# Minibinder replacements against a STAS/SEC14 domain-containing protein

The target was a STAS/SEC14 domain-containing protein.

Target sequence: MPLAETPPRVRFIEHAGARILLIDLSHLQNEADILEQIERVRELVARQPPASVRTLSNVTGARYSPPVMDALKKLTVHNKPYVTAAAVVGMAGVHKVLFRAVLLFSRRVMESFDDLEPAKEWLAKQS

Starting binder: QFFFFFYDVDDEEAAKLAKKVFDAYNSSGGSSEEVYEALEELLKYFEEEVPDEELIEEIKDLIKEFQ

All structures and changes in binding came from computation, and none was measured.

## 1. F3Y/A18R

The starting binder was the first template, the design to be edited until a candidate outperformed it. Its F3 lay against target H95, L98, F99 and V102, while A18 grazed target L98 and V102. There was reason to expect that F3Y/A18R made binding much weaker. No reliable pose emerged, but a hydroxyl and a bulky charge may both have suited this greasy patch poorly.

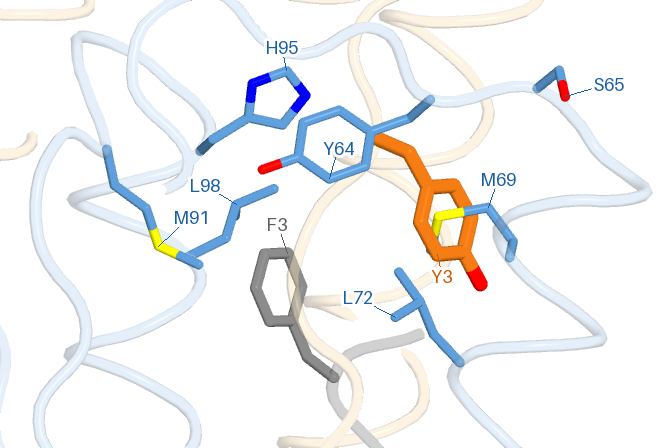
F3Y overlaid on the template's pose near target H95 and L98, with the old side chain gray, the new one orange and target residues blue. The close-ups each come from a single predicted structure, whose polar contacts are dashed; some don't hold up in repeat predictions, and the text doesn't count them.

## 2. F2N/D11K

In the binder's opening loop, F2 touched target M69 and D11 touched target F105. Our model estimated that F2N/D11K diminished binding. N2 only brushed target D70 and K73, while K11 kept the F105 contact. The lost ring or the reversed charge could have been responsible.

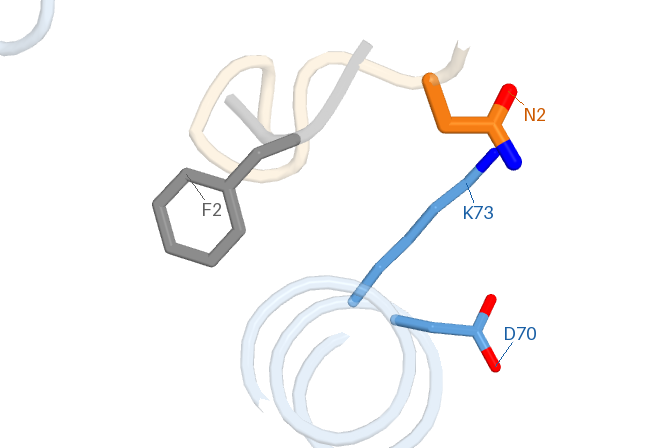
F2N near target D70 and K73, in the candidate's pose.

## 3. F3Y/D11R

Binder F3 covered the target patch around L98, and D11 met target F105. With F3Y/D11R applied, predicted binding was reduced. The pose was uncertain, so contacts offered no explanation. F3Y had now appeared in two setbacks, though never alone.

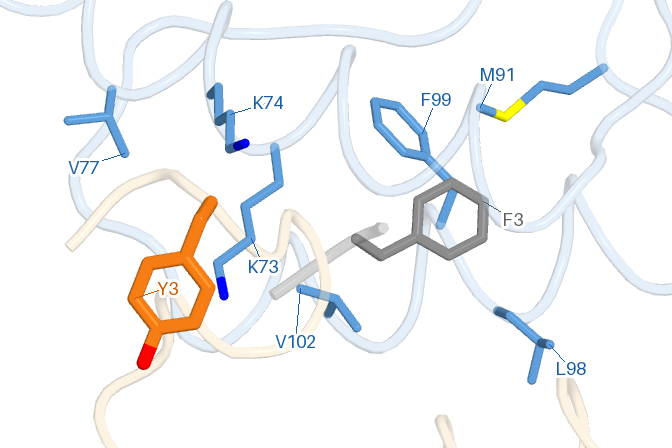
F3Y near target L98, F99 and V102, overlaid on the template's pose.

## 4. Q1V/D11E/I59Q

Binder Q1 and I59 scarcely reached target M69 and V97, respectively, while D11 rested on target F105. If Q1V/D11E/I59Q was made, binding was expected to be far poorer. The candidate could not be placed reliably. One possibility was that polar Q59 loosened the packing of binder helix 3.

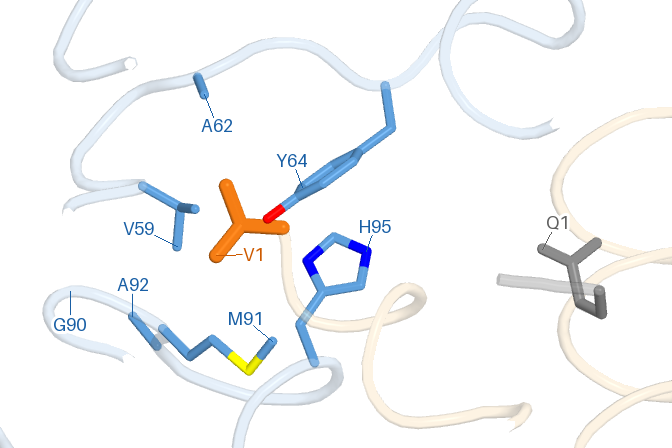
Q1V near target Y64 and M91, overlaid on the template's pose.

## 5. F5S/D8H/L62F

Binder F5 leaned on target T76, D8 formed a salt bridge with target K80, and L62 contacted target V94 and V97. The F5S/D8H/L62F replacements were predicted to reduce affinity sharply. No dependable complex resulted. Losing a ring, losing a charge and enlarging a leucine were all plausible costs.

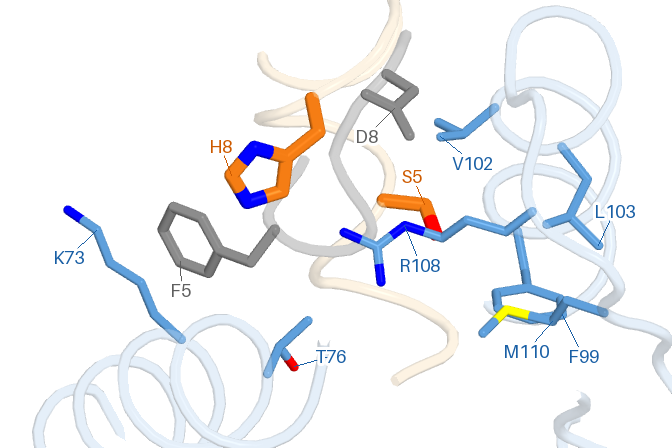
F5S and D8H near target T76, F99 and R108, overlaid on the template's pose.

## 6. F22I/L62S

F22, on binder helix 1, sat against target H95 and L98, and L62, on helix 3, against target V94 and V97. The F22I/L62S mutant was expected to bind far less avidly than the template. Its placement was unresolved, but the smaller side chains probably left less nonpolar surface to cover the target helix.

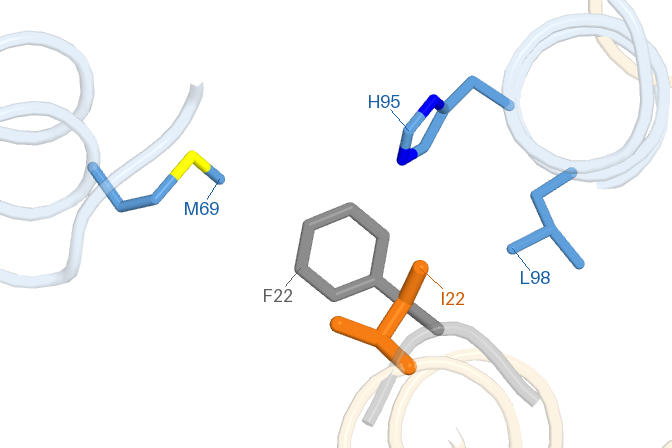
F22I near target M69, H95 and L98, overlaid on the template's pose.

## 7. F5E/V50F

Binder loop residues F5 and V50 touched target T76 and F105, respectively. There was reason to expect that F5E/V50F made binding neither stronger nor weaker, so it was not adopted. E5 only skimmed target K73, and F50 stayed on target F105. Binder F6 now met target K73, while Y7 reached target F99 and made a backbone hydrogen bond with target S106, perhaps offsetting the lost ring.

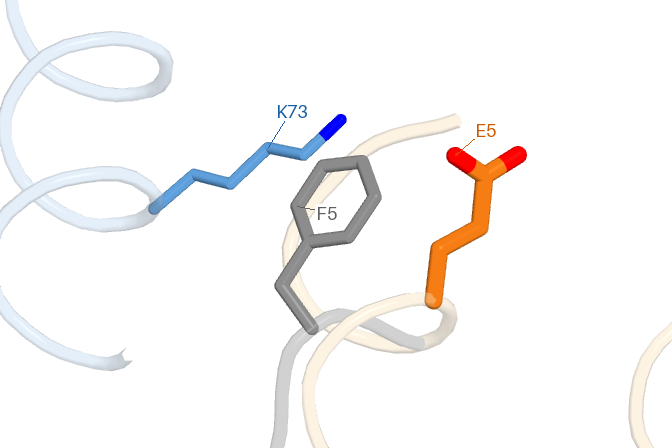
F5E near target K73, in the candidate's pose.

## 8. F6Y/Y7W/L42E

Binder F6 had no lasting target contact, while Y7 and L42 lightly touched target R108 and L98, respectively. Our model estimated that F6Y/Y7W/L42E greatly diminished binding. No trustworthy pose was found. A charge in place of L42, on helix 2, might have disturbed the binder's core.

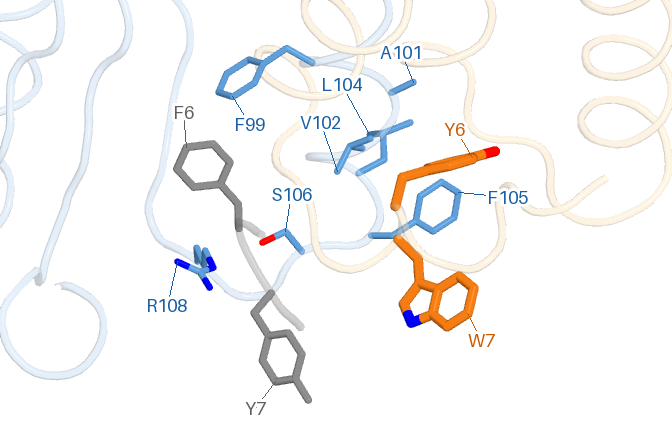
Y7W and F6Y near target F99, F105 and R108, overlaid on the template's pose.

## 9. F5E/L62N

Binder F5 met target T76, and L62 covered target V94 and V97. With F5E/L62N applied, modelled binding was reduced. The new contacts were uncertain. Since F5E had been tolerated alongside V50F, suspicion fell on L62N, whose polar amide would be a poor match for two valines.

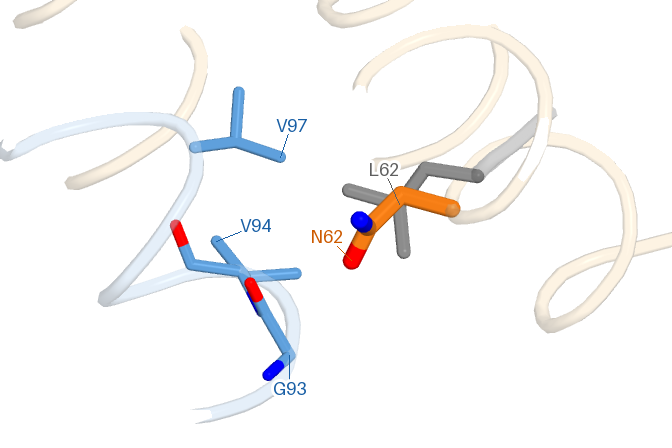
L62N beside target G93, V94 and V97.

## 10. D11Y/D52V

Binder D11 and D52 rested on target F105 and L104, respectively. If D11Y/D52V was made, binding was predicted to be much poorer. No clear pose emerged. Although both target partners were hydrophobic, the aspartates may have helped shape the binder's loops, as they often do just before a helix.

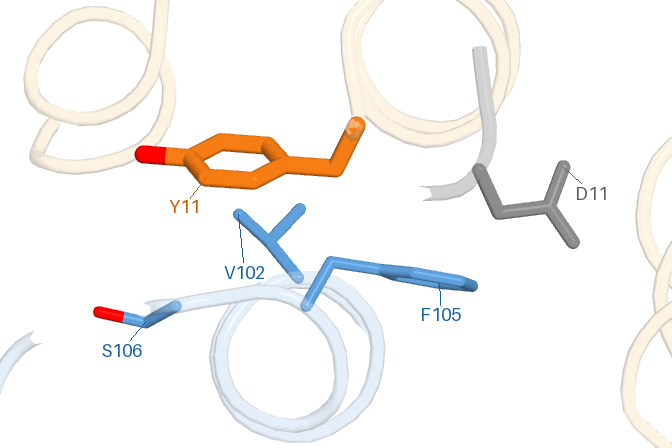
D11Y beside target V102, F105 and S106.

## 11. F3W/V9I

Binder F3 nestled among target H95, L98, F99 and V102, and V9 touched target F105. The F3W/V9I replacements reduced computed affinity. W3 kept no stable target contact, although I9 reached target V102, F105 and S106, and binder D8 gained target R108. Tryptophan may have been too large for the phenylalanine's site.

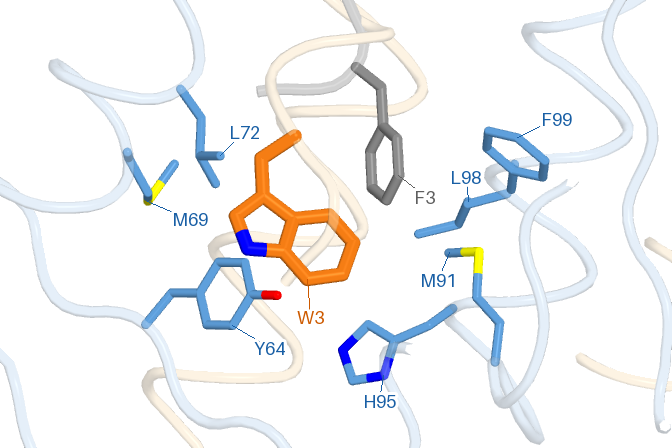
F3W with target H95, L98 and F99.

## 12. Q1L/Y25S

Binder Q1 grazed target M69, and Y25 lay over target V94 and H95. The Q1L/Y25S mutant was expected to bind about as well as the template and was not kept. S25 nearly lost both partners, but L1 found target V88 and binder E58 met target V97, which may have compensated.

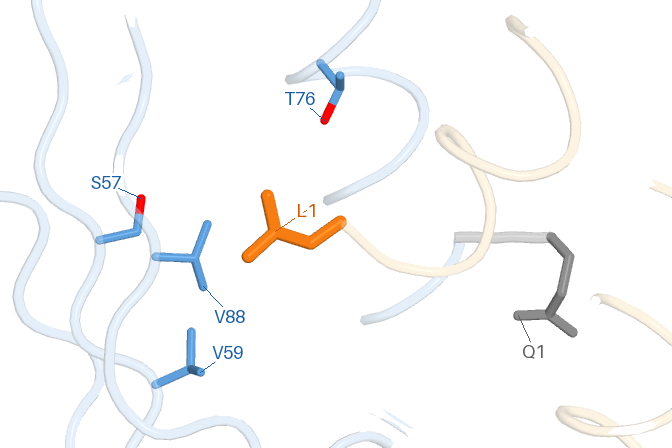
Q1L near target T76 and V88, in the candidate's pose.

## 13. D11L/F46I/L55W

Binder D11 touched target F105, F46 touched target A101 and F105, and L55 touched target A101 and L104. There was reason to expect that D11L/F46I/L55W made binding far weaker. The complex was poorly defined. Shrinking one side chain and enlarging another may have spoiled the fit around the small target A101.

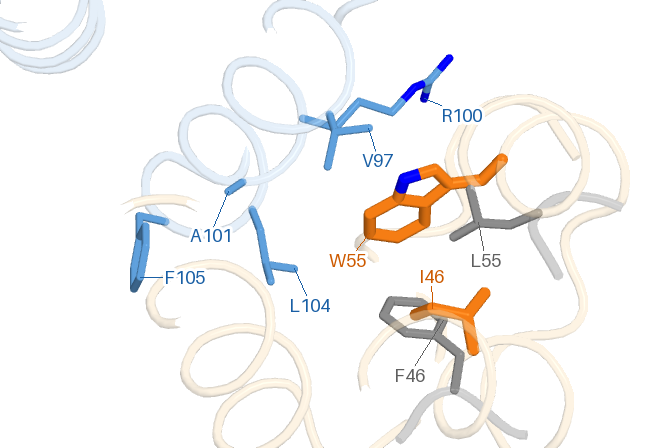
L55W and F46I beside target A101, L104 and F105.

## 14. F2M/N26R/F66M

Binder F2 and F66 contacted target M69 and V94, respectively, and N26 hydrogen-bonded to target H95. Our model estimated that F2M/N26R/F66M diminished binding. Without a reliable pose, the cause stayed open, though all three new side chains were more flexible and potentially costlier to hold in place.

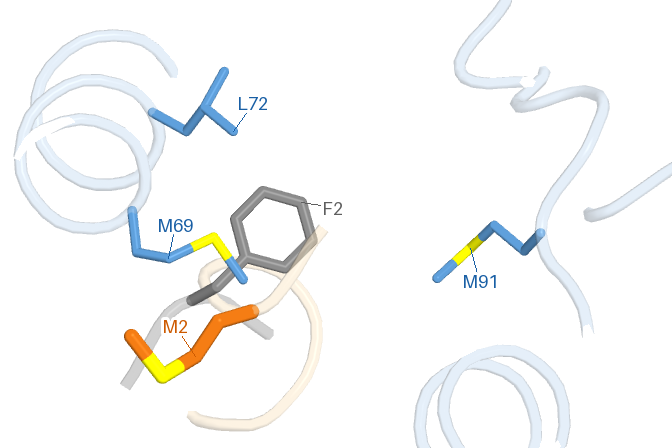
F2M beside target M69, L72 and M91.

## 15. F2A/D10G

Binder F2 touched target M69, while D10 formed a salt bridge with target R107 and a backbone-to-backbone hydrogen bond with target F105. With F2A/D10G applied, predicted binding was maintained, and the template stayed. A2 only brushed target K73, and binder V9 gained target V102. G10 kept the backbone bond, which needs no side chain. Neither the ring nor the salt bridge seemed essential.

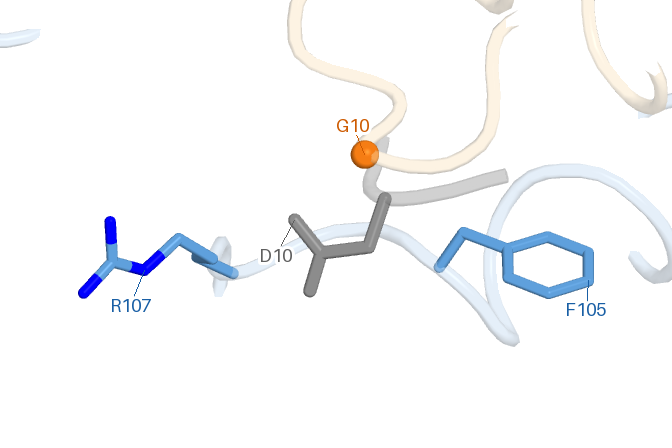
D10G beside target F105 and R107.

## 16. F2N/Y7D

Binder F2 rested on target M69, and Y7 just reached target R108. If F2N/Y7D was made, binding was expected to be better, and this candidate became the template. N2 grazed target K73 and D7 had no persistent partner, so contacts did not explain the gain. Added negative charge might have suited the target's nearby K80 and R108.

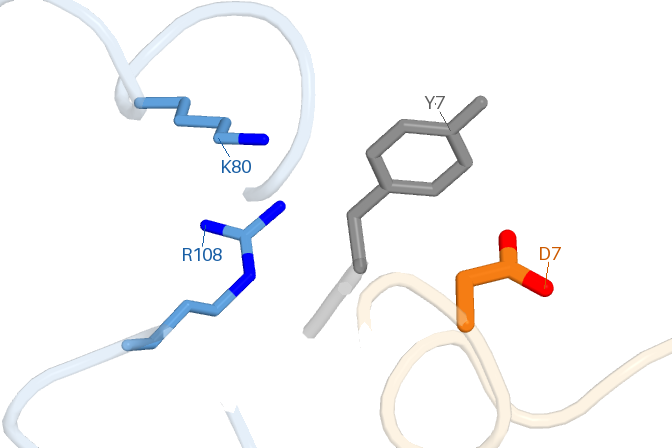
Y7D with target K80 and R108.

## 17. D10T/A18I/N26H

In the new template, D10 held target R107 and the backbone of target F105. Binder A18 skimmed target L98 and V102, and N26 scarcely met target H95. The D10T/A18I/N26H replacements were predicted to enhance affinity, and all were carried forward.

T10 kept the backbone bond, added another hydrogen bond to the target F105 backbone, and lay against target R107. I18 reached target L98, A101 and V102, apparently filling space that alanine had left. H26 touched target Y64 and hydrogen-bonded to target H95. Any of these could have outweighed binder V9 losing target F105.

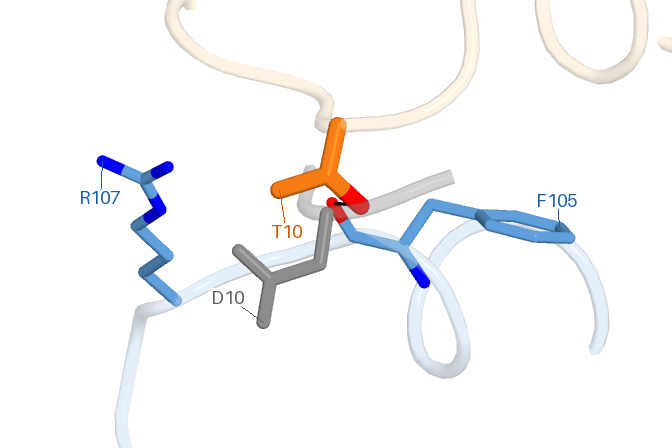
D10T beside target F105 and R107.

## 18. S32N/E58L

Binder S32 had no regular target contact, while E58 lay along target R100 and formed a salt bridge with it. The S32N/E58L mutant was expected to bind more avidly than the template, which it replaced.

N32 still had no steady partner, and L58 stayed against target R100, probably along its nonpolar stem. Binder F3 gained target L98 and F99, and F4 gained target Y64. Binder D7 lost a salt bridge that it had by then formed with target R108, while I18 and F22 lost target L98 and H95, respectively. The benefit may have come partly from this wider shift.

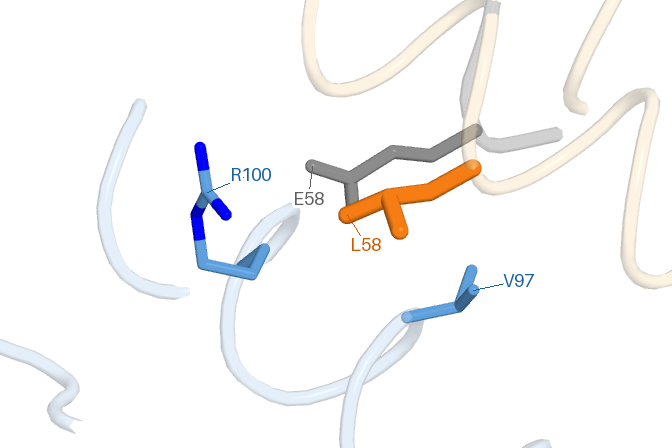
E58L beside target V97 and R100.

## 19. F3G/F5W/A14Y

Binder F3 now contacted target M69, H95, L98, F99 and V102. F5 met target T76, F99, R108 and M110, and A14 met target F105. There was reason to expect that F3G/F5W/A14Y made binding much weaker.

G3 only grazed target K73, and W5 retained just target T76 and F99. Y14 lay against target A101 and F105 and hydrogen-bonded to the A101 backbone, while binder F6 and H26 gained packing against target V102 and H95, respectively. However, binder T10 and D11 lost their hydrogen bonds and packing with target F105. Removing the F3 ring or crowding position 14 may have displaced the loop.

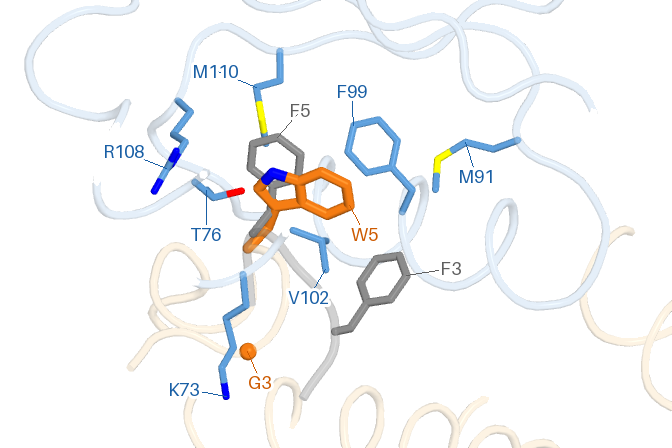
F5W and F3G with target K73, T76 and F99.

## The final design and what the target favored

Candidate 18 was the overall best, carrying F2N/Y7D/D10T/A18I/N26H/S32N/E58L, and was predicted to bind far better than the starting binder.

Final binder: QNFFFFDDVTDEEAAKLIKKVFDAYHSSGGSNEEVYEALEELLKYFEEEVPDEELIELIKDLIKEFQ

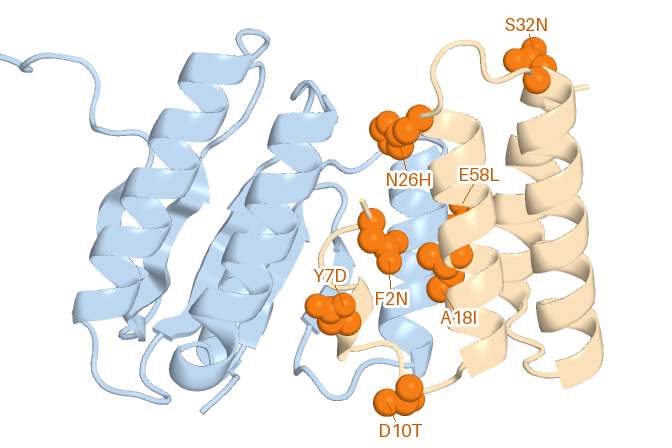
The final complex, with the target pale blue, the binder pale orange and side chains that differ from the start as orange spheres.

The predictions favored hydrophobic cover for the target helix from V94 to F105. Binder I18, V21, F22, Y25, F46, L55, L58, L62 and F66 supplied much of it, with H26 hydrogen-bonding to target H95. In the binder's opening loop, phenylalanines at 3, 4 and 5 spread across target Y64, M69, T76 and F99. Acidic D8 paired with target K80 and R108, and T10 hydrogen-bonded to the target F105 backbone, while binder V9, D11, A14 and V50 surrounded that residue.

Predicted binding fell in every candidate that replaced F3, D11 or L62, and in those that put a charge at 18 or 42. Binder positions 2, 10 and 25 appeared more forgiving. Since replacements always came in groups, these were inferences, but the predictions favored keeping F3, D11 and L62, filling gaps with moderately sized nonpolar side chains, and avoiding new charges or oversized rings against the hydrophobic face of the target helix.